Target: divalent-cation tolerance protein CutA, from Hyphomonadaceae

Target sequence: MTELLLIRVNCPTQELAYRLAEATVDGRLAACANIEGPIRTIYRWEGKLARDEEYVLWLKATEELWPDLETLIIALHPADTPAILAFPIANAPEKFAKWVKGEVSVS

Starting nanobody, numbered sequentially along its chain: QLQLVESGGGLVQAGGSMRLSCAASGFTDDLPVGWHRQAPGKQRELVAKIQGDKTNYDDSVKGRFTISRDNTKNTVYLQMNSLKVEDTAVYYCAALGYYDGRYRVYWGQGTQVTVSS

Here is the predicted structure of the unmutated complex.
């Protein structure tokens, strides 16, 4: 186990994705961020089918800082229940894993 | 910069009530303050959050817990009623701060809440 996380955040706008990317990386909660989109999103909300255009933020981070990351993302995200998923990274090259751990900090 | 001090934890019987306090050196109204808890062997989880006049609660505590803020005292409260054994945890206050163009998450040291049957 690498103790690394790959975190996926759905963002309603590209501006939010950039804001979260900068806040998490500059705050040393994530080592780097990737933004992709637009994507098509289909889901059920209040019993009805909804269709939206969104952006995806990906973060490389650590399990240790998940509570800080979750707190910050929820604080800046406009949704009441933002789509935030954390995936454990099973394997990564040792040099890359060390870089990720070295770029983030414990507060 | 931002310092958070929790108080009010302790031992309480199931069905009882308890109020936790989180005193801060200063809260910003437009930034959220929340209570989190961590039971043994479990992940830390958000219990309640207040941001401006908006509140949010985890489903497991809705109707039993109430988060509130007194801006004159820079204090956020968690009123816990109808306590259950599964509410036993260390409770942490968390706040988002914005200093020098940067967001930071601040945590208190935690206060133990133990609910006995």
């Amino acid at each position: 186990m690498t103790e690394l996380l790959l975190i996926r955040v759905n963002c309603p706008t590209q501006e939010l994705a950039y804001r979260l990317a900068e806040a998490t990386v500059d705050g040393r909660l994530a080592a780097c961020a990737n933004i992709e989109g637009p994507i098509r999103t289909i889901y059920r909300w209040e019993g009805k089918l909804a269709r939206d255009e969104e952006y995806v933020l990906w973060l490389k981070a650590t399990e240790e800082l998940w509570p800080d990351l979750e707190t910050l993302i929820i604080a800046l995200h406009p949704a009441d229940t933002p789509a935030i998923l954390a995936f454990p990274i099973a394997n990564a090259p040792e040099k890359f894993a060390k870089w990720v751990k070295g770029e983030v900090s414990v507060s | 910069q931002l310092q958070l001090v929790e108080s009010g934890g302790g031992l309480v019987q199931a069905g009882g009530s308890m109020r936790l306090s989180c005193a801060a050196s200063g809260f910003t109204d437009d930034l959220p303050v929340g209570w989190h808890r961590q039971a043994p062997g479990k992940q830390r989880e958000l219990v309640a959050k207040i941001q401006g006049d908006k509140t949010n609660y985890d489903d497991s505590v809705k109707g039993r817990f109430t988060i509130s803020r007194d801006n004159t005292k820079n204090t956020v409260y968690l009123q816990m009623n109808s306590l259950k054994v599964e509410d036993t945890a260390v409770y942490y206050c968390a706040a988002l701060g914005y200093y020098d163009g940067r967001y930071r998450v601040y945590w208190g040291q935690g206060t133990q809440v133990t609910v006995s049957s």

All structures and outcomes here are computed predictions, and none was measured in a lab.

## Candidate 1

Q: What do R102N, Y103W and V105H do in the starting nanobody's CDR3?

A: They make it far less likely to bind, by the model. In the starting design, which is the first template, R102 forms a salt bridge with target D26. Y103 hydrogen-bonds to target R19 and lies against L72 and L76, while V105 rests on target D68, T71 and L72. The candidate cannot be placed reliably, so its contacts are unknown and no single change can be blamed.

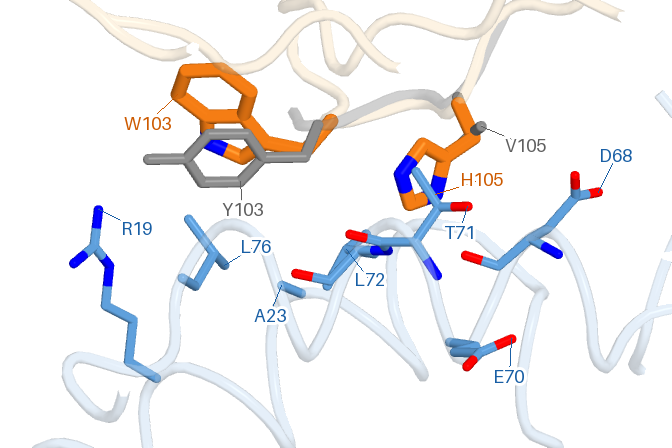
Y103W and V105H overlaid on the template's pose, with old side chains gray, new ones orange, and target residues including R19, D68, L72 and L76 blue. Only one of the repeated predictions is pictured each time, with dashes for its possible hydrogen bonds; the discussion ignores those that don't recur across predictions.

## Candidate 2

Q: How does the template fare with Y103L and V105H?

A: The pair is predicted to be very harmful, and no dependable binding arrangement emerges. Leucine remains hydrophobic but lacks tyrosine's hydroxyl for bonding to target R19. Histidine puts a larger, polar ring where valine meets target L72. Either could disturb the fit.

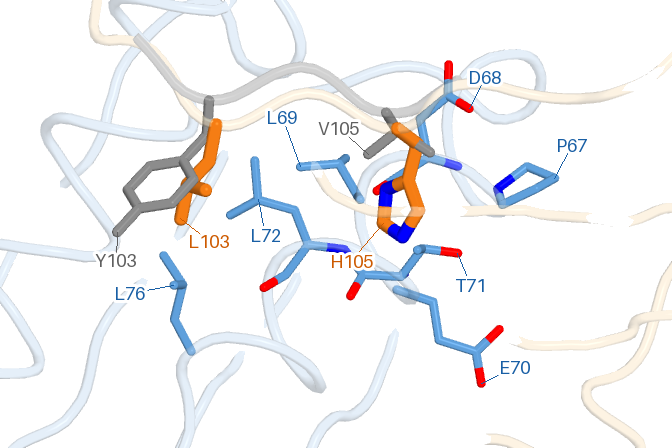
Y103L and V105H overlaid on the template's pose, near target D68, T71, L72 and L76.

## Candidate 3

Q: What follows from N56H in CDR2 with R102N and Y103I in CDR3?

A: By the model, binding becomes less likely. The nanobody's N56 only grazes target D80, so the CDR3 changes seem the likelier cause. Neutral asparagine cannot keep the salt bridge to target D26, and isoleucine's side chain cannot hydrogen-bond to target R19. The candidate's placement is too uncertain to confirm this.

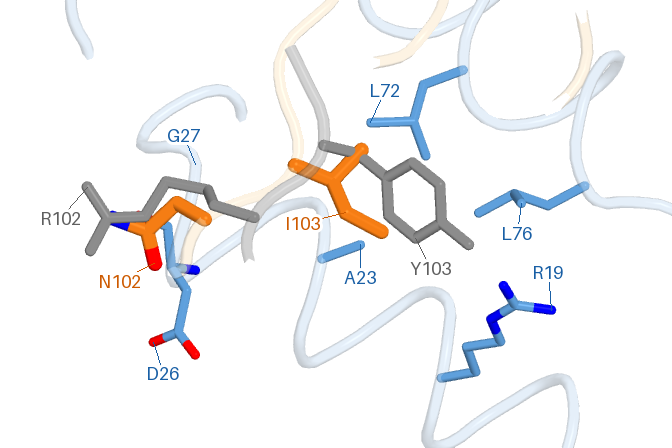
Y103I and R102N beside target R19, D26, G27, L72 and L76.

## Candidate 4

Q: What is the effect of R102K and Y103W in CDR3?

A: They are predicted to be harmful, and the model finds no convincing way to seat the nanobody. Lysine keeps the positive charge and tryptophan keeps an aromatic ring, yet each has a different shape and different hydrogen-bonding groups. The contacts with target D26 and R19 may depend on that geometry as well as on chemical class.

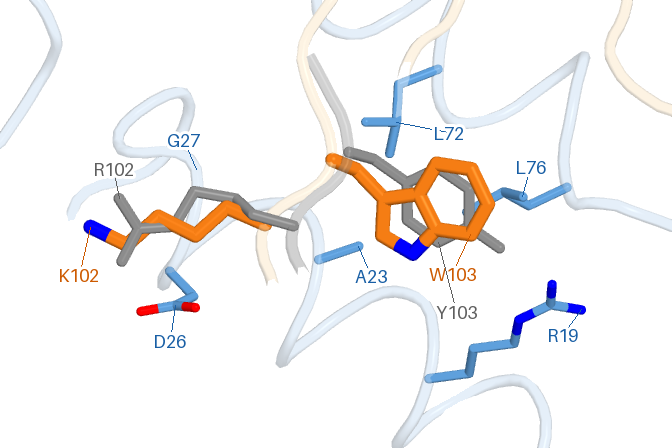
Y103W and R102K with target R19, A23, D26, L72 and L76.

## Candidate 5

Q: What happens with K49V in CDR2 and V105I in CDR3?

A: The model rates this candidate much less likely to bind and leaves its position unresolved. K49 only brushes target I74, whereas V105 sits against target D68, T71 and L72. Isoleucine's extra carbon may crowd that spot, although losing the lysine's reach and charge could also matter.

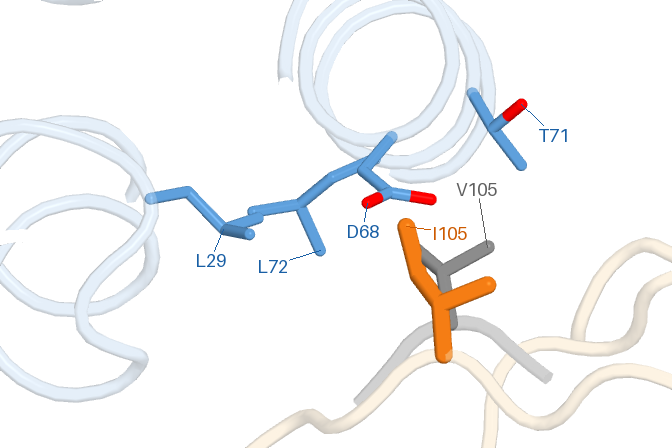
V105I among target L29, D68, T71 and L72.

## Candidate 6

Q: What comes of Q51K and N56S in CDR2 with Y98I in CDR3?

A: They are predicted to be harmless but bring no gain, so the template stays. Position 51 skims target A75 with either side chain, position 56 gives up a faint contact with target D80, and position 98 has no stable partner before or after. Elsewhere, nanobody L46 gains contact with target I74 while R102 loses target G27. The changed positions are probably tolerant because they are so lightly engaged.

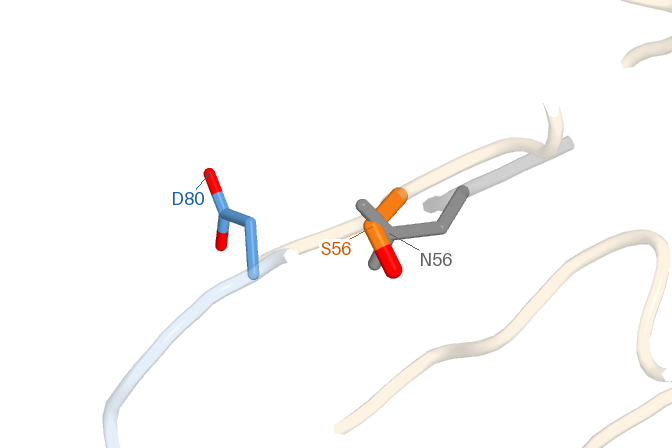
N56S near target D80.

## Candidate 7

Q: How does the model respond to P32T in CDR1 with R102D and Y103F in CDR3?

A: It finds binding far less likely and offers no trustworthy pose. Aspartate puts a negative charge where arginine pairs with target D26, which would be expected to repel. Phenylalanine lacks a hydroxyl for target R19, and threonine replaces a proline resting on target A75. Their separate costs are unknown.

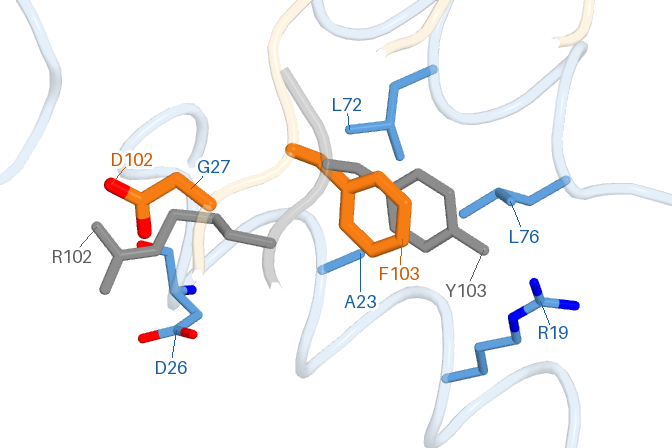
Y103F and R102D alongside target R19, D26, G27, L72 and L76.

## Candidate 8

Q: What do R102H and V105R do in CDR3?

A: Together they are predicted to be very harmful. Histidine is shorter than arginine and mostly uncharged, so it is probably a poor salt-bridge partner for target D26. At 105, a long charged chain replaces the compact valine lying on target T71 and L72. The new contacts cannot be read, because the nanobody's placement is unreliable.

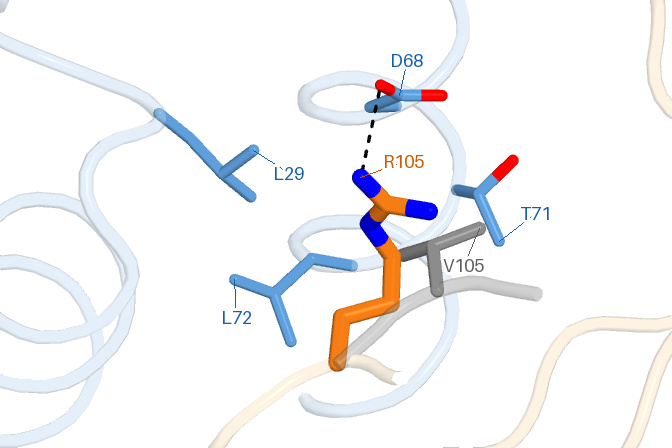
V105R near target L29, D68, T71 and L72.

## Candidate 9

Q: What is the effect of L96I alone, in CDR3?

A: It is predicted to be helpful, and this candidate becomes the template. Leucine contacts target L72, while isoleucine reaches target T71, L72 and A75. The side chains are the same size, but isoleucine branches closer to the backbone, which appears to suit this face of the helix. The gain comes even though nanobody R102 loses contact with target G27.

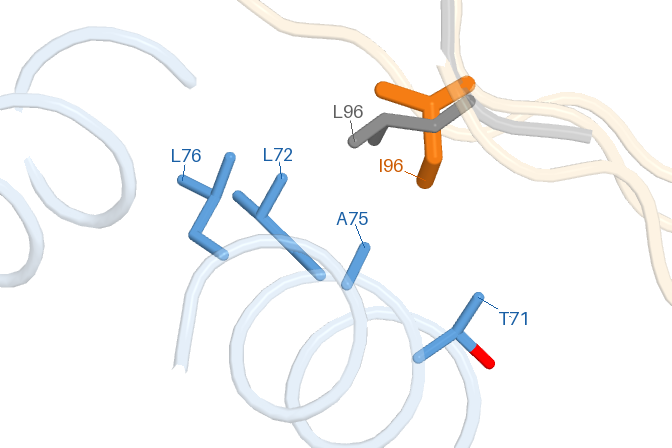
L96I facing target T71, L72, A75 and L76.

## Candidate 10

Q: How does the template fare with Y103H and V105K in CDR3?

A: It becomes much less likely to bind, by the model, with no clear docking position. Y103 spans target A23, L72 and L76 while bonding to R19, a reach that the smaller histidine may lack. Lysine at 105 also brings a charge to where valine covers the hydrophobic target L72.

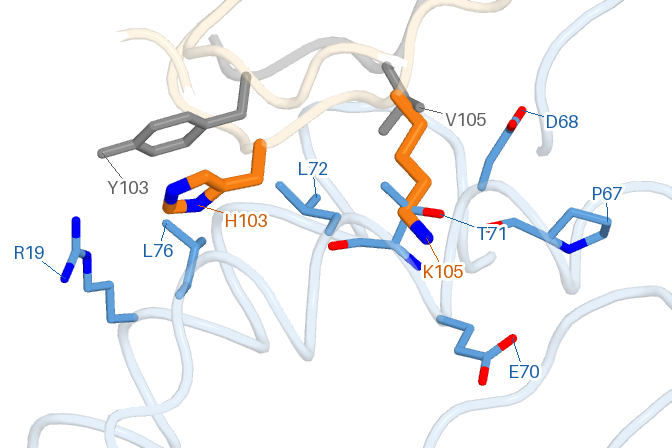
Y103H and V105K overlaid on the template's pose, near target R19, D68, T71, L72 and L76.

## Candidate 11

Q: What is the effect of N56S alone, in CDR2?

A: The candidate is about as likely to bind as the template, by the model, and is not carried forward. In this template N56 hydrogen-bonds to target D80, while the shorter serine makes no lasting contact. Losing that bond costs little, perhaps because water can satisfy the same polar groups.

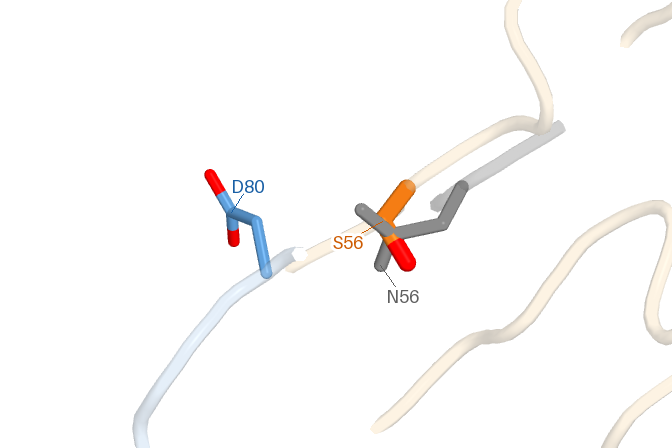
N56S opposite target D80.

## Candidate 12

Q: What happens with P32Y in CDR1, N56S in CDR2 and G97D in CDR3?

A: The model finds binding more likely, and all three changes enter the template. Tyrosine keeps proline's contact with target A75, serine here keeps the hydrogen bond to target D80, and nanobody R102 regains target G27. Position 97 has no stable target contact either way. These contacts do not clearly explain the gain. Since N56S alone is neutral, tyrosine's broader surface or a less flexible loop without glycine may contribute.

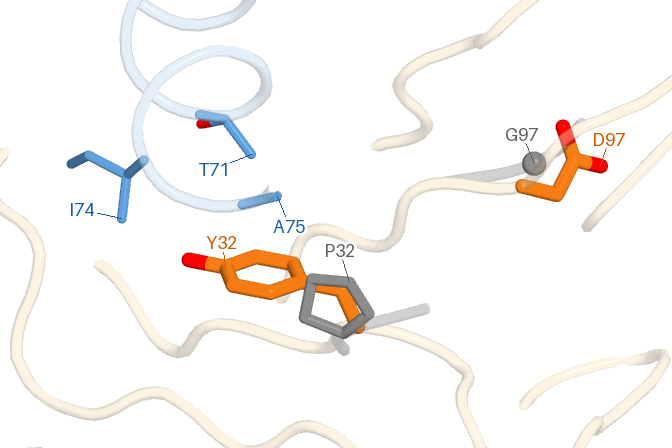
P32Y and G97D with target T71, I74 and A75.

## Candidate 13

Q: What follows from Y32M in CDR1 and G101Y in CDR3?

A: The pair is predicted to be very harmful. Methionine still meets target A75 and position 101 still only grazes target D26, though nanobody S56 loses its bond to target D80. That hardly accounts for so large a drop. Possibly the ring at 32 matters, or CDR3 needs a backbone shape that glycine allows at 101.

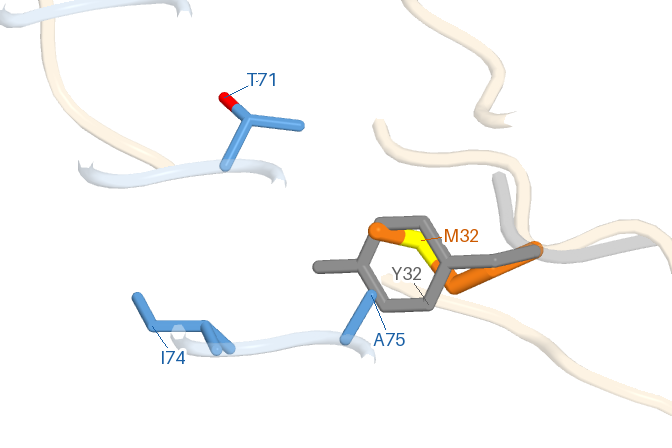
Y32M beside target T71, I74 and A75.

## Candidate 14

Q: What comes of K49F in CDR2 with I96Y and Y103W in CDR3?

A: Binding is far less likely, by the model, and the complex has no reliable arrangement. I96 and Y103 both already lie against target L72, so larger side chains may not fit there. K49F also removes a positive charge near target D80, which could add to the cost.

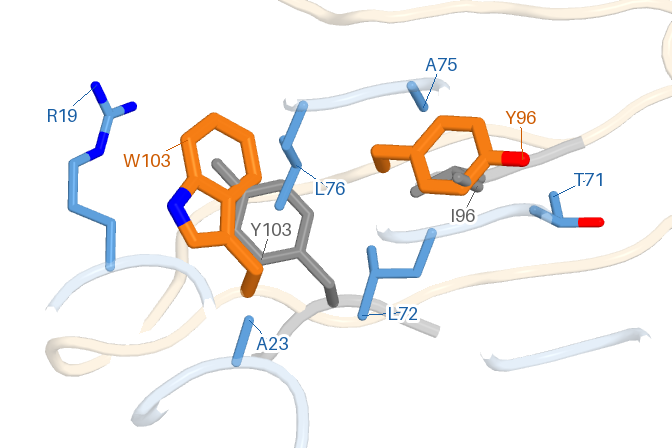
Y103W and I96Y by target R19, A23, T71, L72, A75 and L76.

## Candidate 15

Q: What do Q51K and D53T do in CDR2?

A: They are predicted to be helpful, and both join the template. Lysine, like glutamine, only skims target A75, and neither side chain at 53 holds a target contact. Elsewhere, nanobody Y32 now reaches target I74. The pair also makes CDR2 more positive, which may suit the region around target D80, but neither change is tested alone.

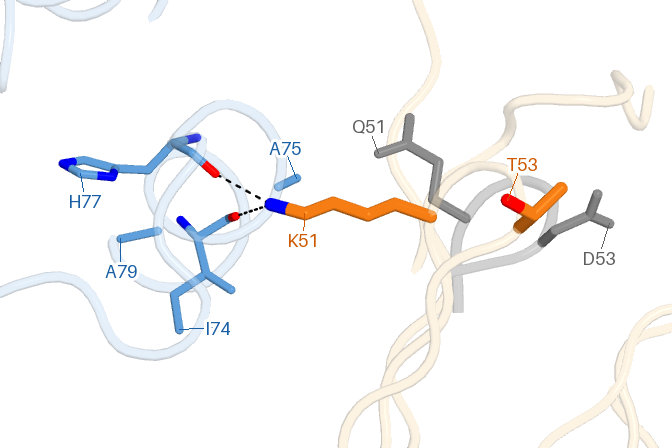
Q51K and D53T with target I74, A75, H77 and A79.

## Candidate 16

Q: What is the effect of V105R alone, in CDR3?

A: The nanobody is less likely to bind, by the model. Arginine gains a salt bridge with target D68 and touches L29, but gives up valine's contacts with target T71 and L72. Nanobody Y32 picks up target T71, while R102 loses its packing against target D26. The new charge pair apparently does not repay the loss of a close fit on the helix.

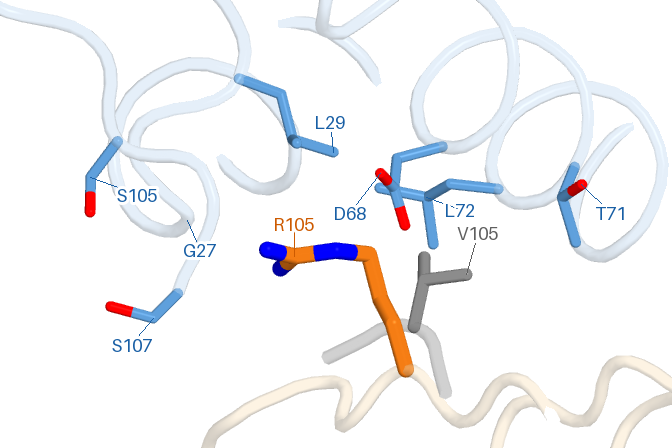
V105R amid target G27, L29, D68, T71 and L72.

## Candidate 17

Q: How does the template fare with Y32F in CDR1 and K51F in CDR2?

A: These changes are predicted to be harmful. F32 keeps target A75 but loses I74, F51 loses lysine's light touch on target A75, and nanobody V105 slips off target L72. Tyrosine's hydroxyl may help position its ring, or the charge at 51 may matter. This candidate cannot separate the two.

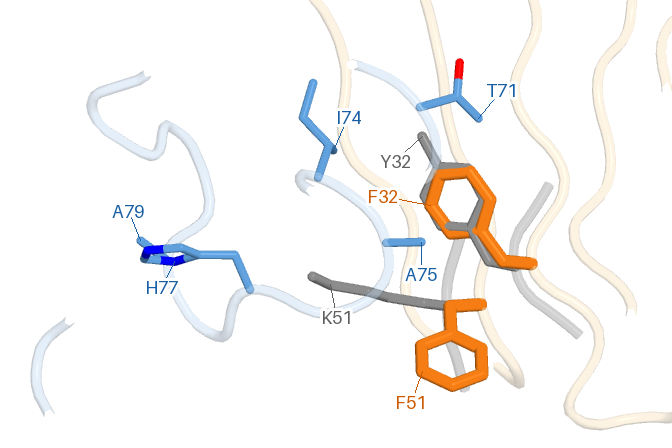
Y32F and K51F near target T71, I74, A75, H77 and A79.

## Candidate 18

Q: What happens with Y32P in CDR1 and I96L and D100E in CDR3?

A: The model makes this candidate much less likely to bind. Proline holds target A75 but loses tyrosine's contact with I74. Leucine keeps target L72 and A75 and even adds L76, so touching more residues is no guarantee of a better fit. Position 100 has no stable target partner in either form, which makes the reversions at 32 and 96 the likelier cause.

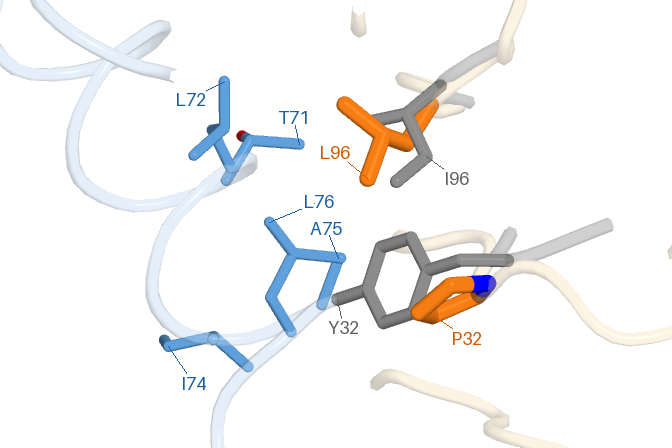
I96L and Y32P against target T71, L72, I74, A75 and L76.

## Candidate 19

Q: What follows from Y32P, K51Q and I96L, which restore a starting residue in each CDR?

A: The combination is predicted to be very harmful. Proline again loses target I74, leucine trades target A75 for L76, and position 51 still only brushes A75. Nanobody K49 loses target I74 and its bond to the backbone of D80, and S56 loses its bond to D80 too. The replaced residues may together hold the nanobody at an angle that lets CDR2 engage.

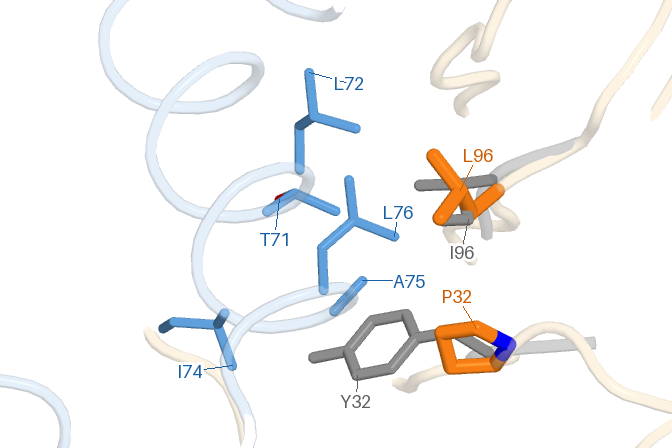
I96L and Y32P shown with target T71, L72, I74, A75 and L76.

## The resulting design

Candidate 15 is the best overall, carrying P32Y, Q51K, D53T, N56S, L96I and G97D. By the model it is far more likely to bind than the starting nanobody, although confidence in its interface is only moderate.

Final sequence: QLQLVESGGGLVQAGGSMRLSCAASGFTDDLYVGWHRQAPGKQRELVAKIKGTKTSYDDSVKGRFTISRDNTKNTVYLQMNSLKVEDTAVYYCAAIDYYDGRYRVYWGQGTQVTVSS

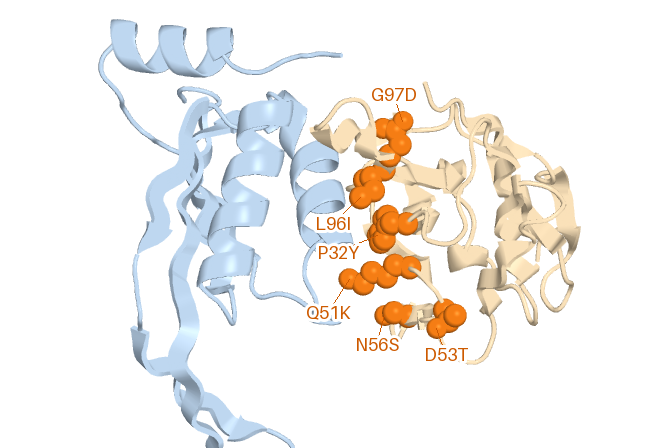
The whole final complex, with the target pale blue, the nanobody pale orange, and side chains that differ from the start as orange spheres.

## What CutA wants from a binder

The predictions favor a CDR3 fitted closely to the target's helices. Arginine at 102 pairs with target D26, and tyrosine at 103 bonds to target R19 while covering A23, L72 and L76. Every candidate that replaces either fares worse, though always with other changes present. Compact, branched hydrophobic residues suit the surface around target L72: isoleucine beats leucine at 96, and valine beats arginine at 105. Beside them, framework W107 rests on target P67 and bonds to D68.

Around target I74 and A75, the predictions favor designs with tyrosine at 32, joined on I74 by nanobody L46 and K49. K49 and S56 hydrogen-bond to target D80, though asparagine does about as well at 56 in a direct comparison. Nanobody K51, T53 and D97 arrive in helpful combinations but have little or no direct contact.

The predictions argue against removing the positive charge at 102, replacing the tyrosine at 103, putting bulky side chains at 96 or larger or charged ones at 105, and returning 32 and 96 together to proline and leucine.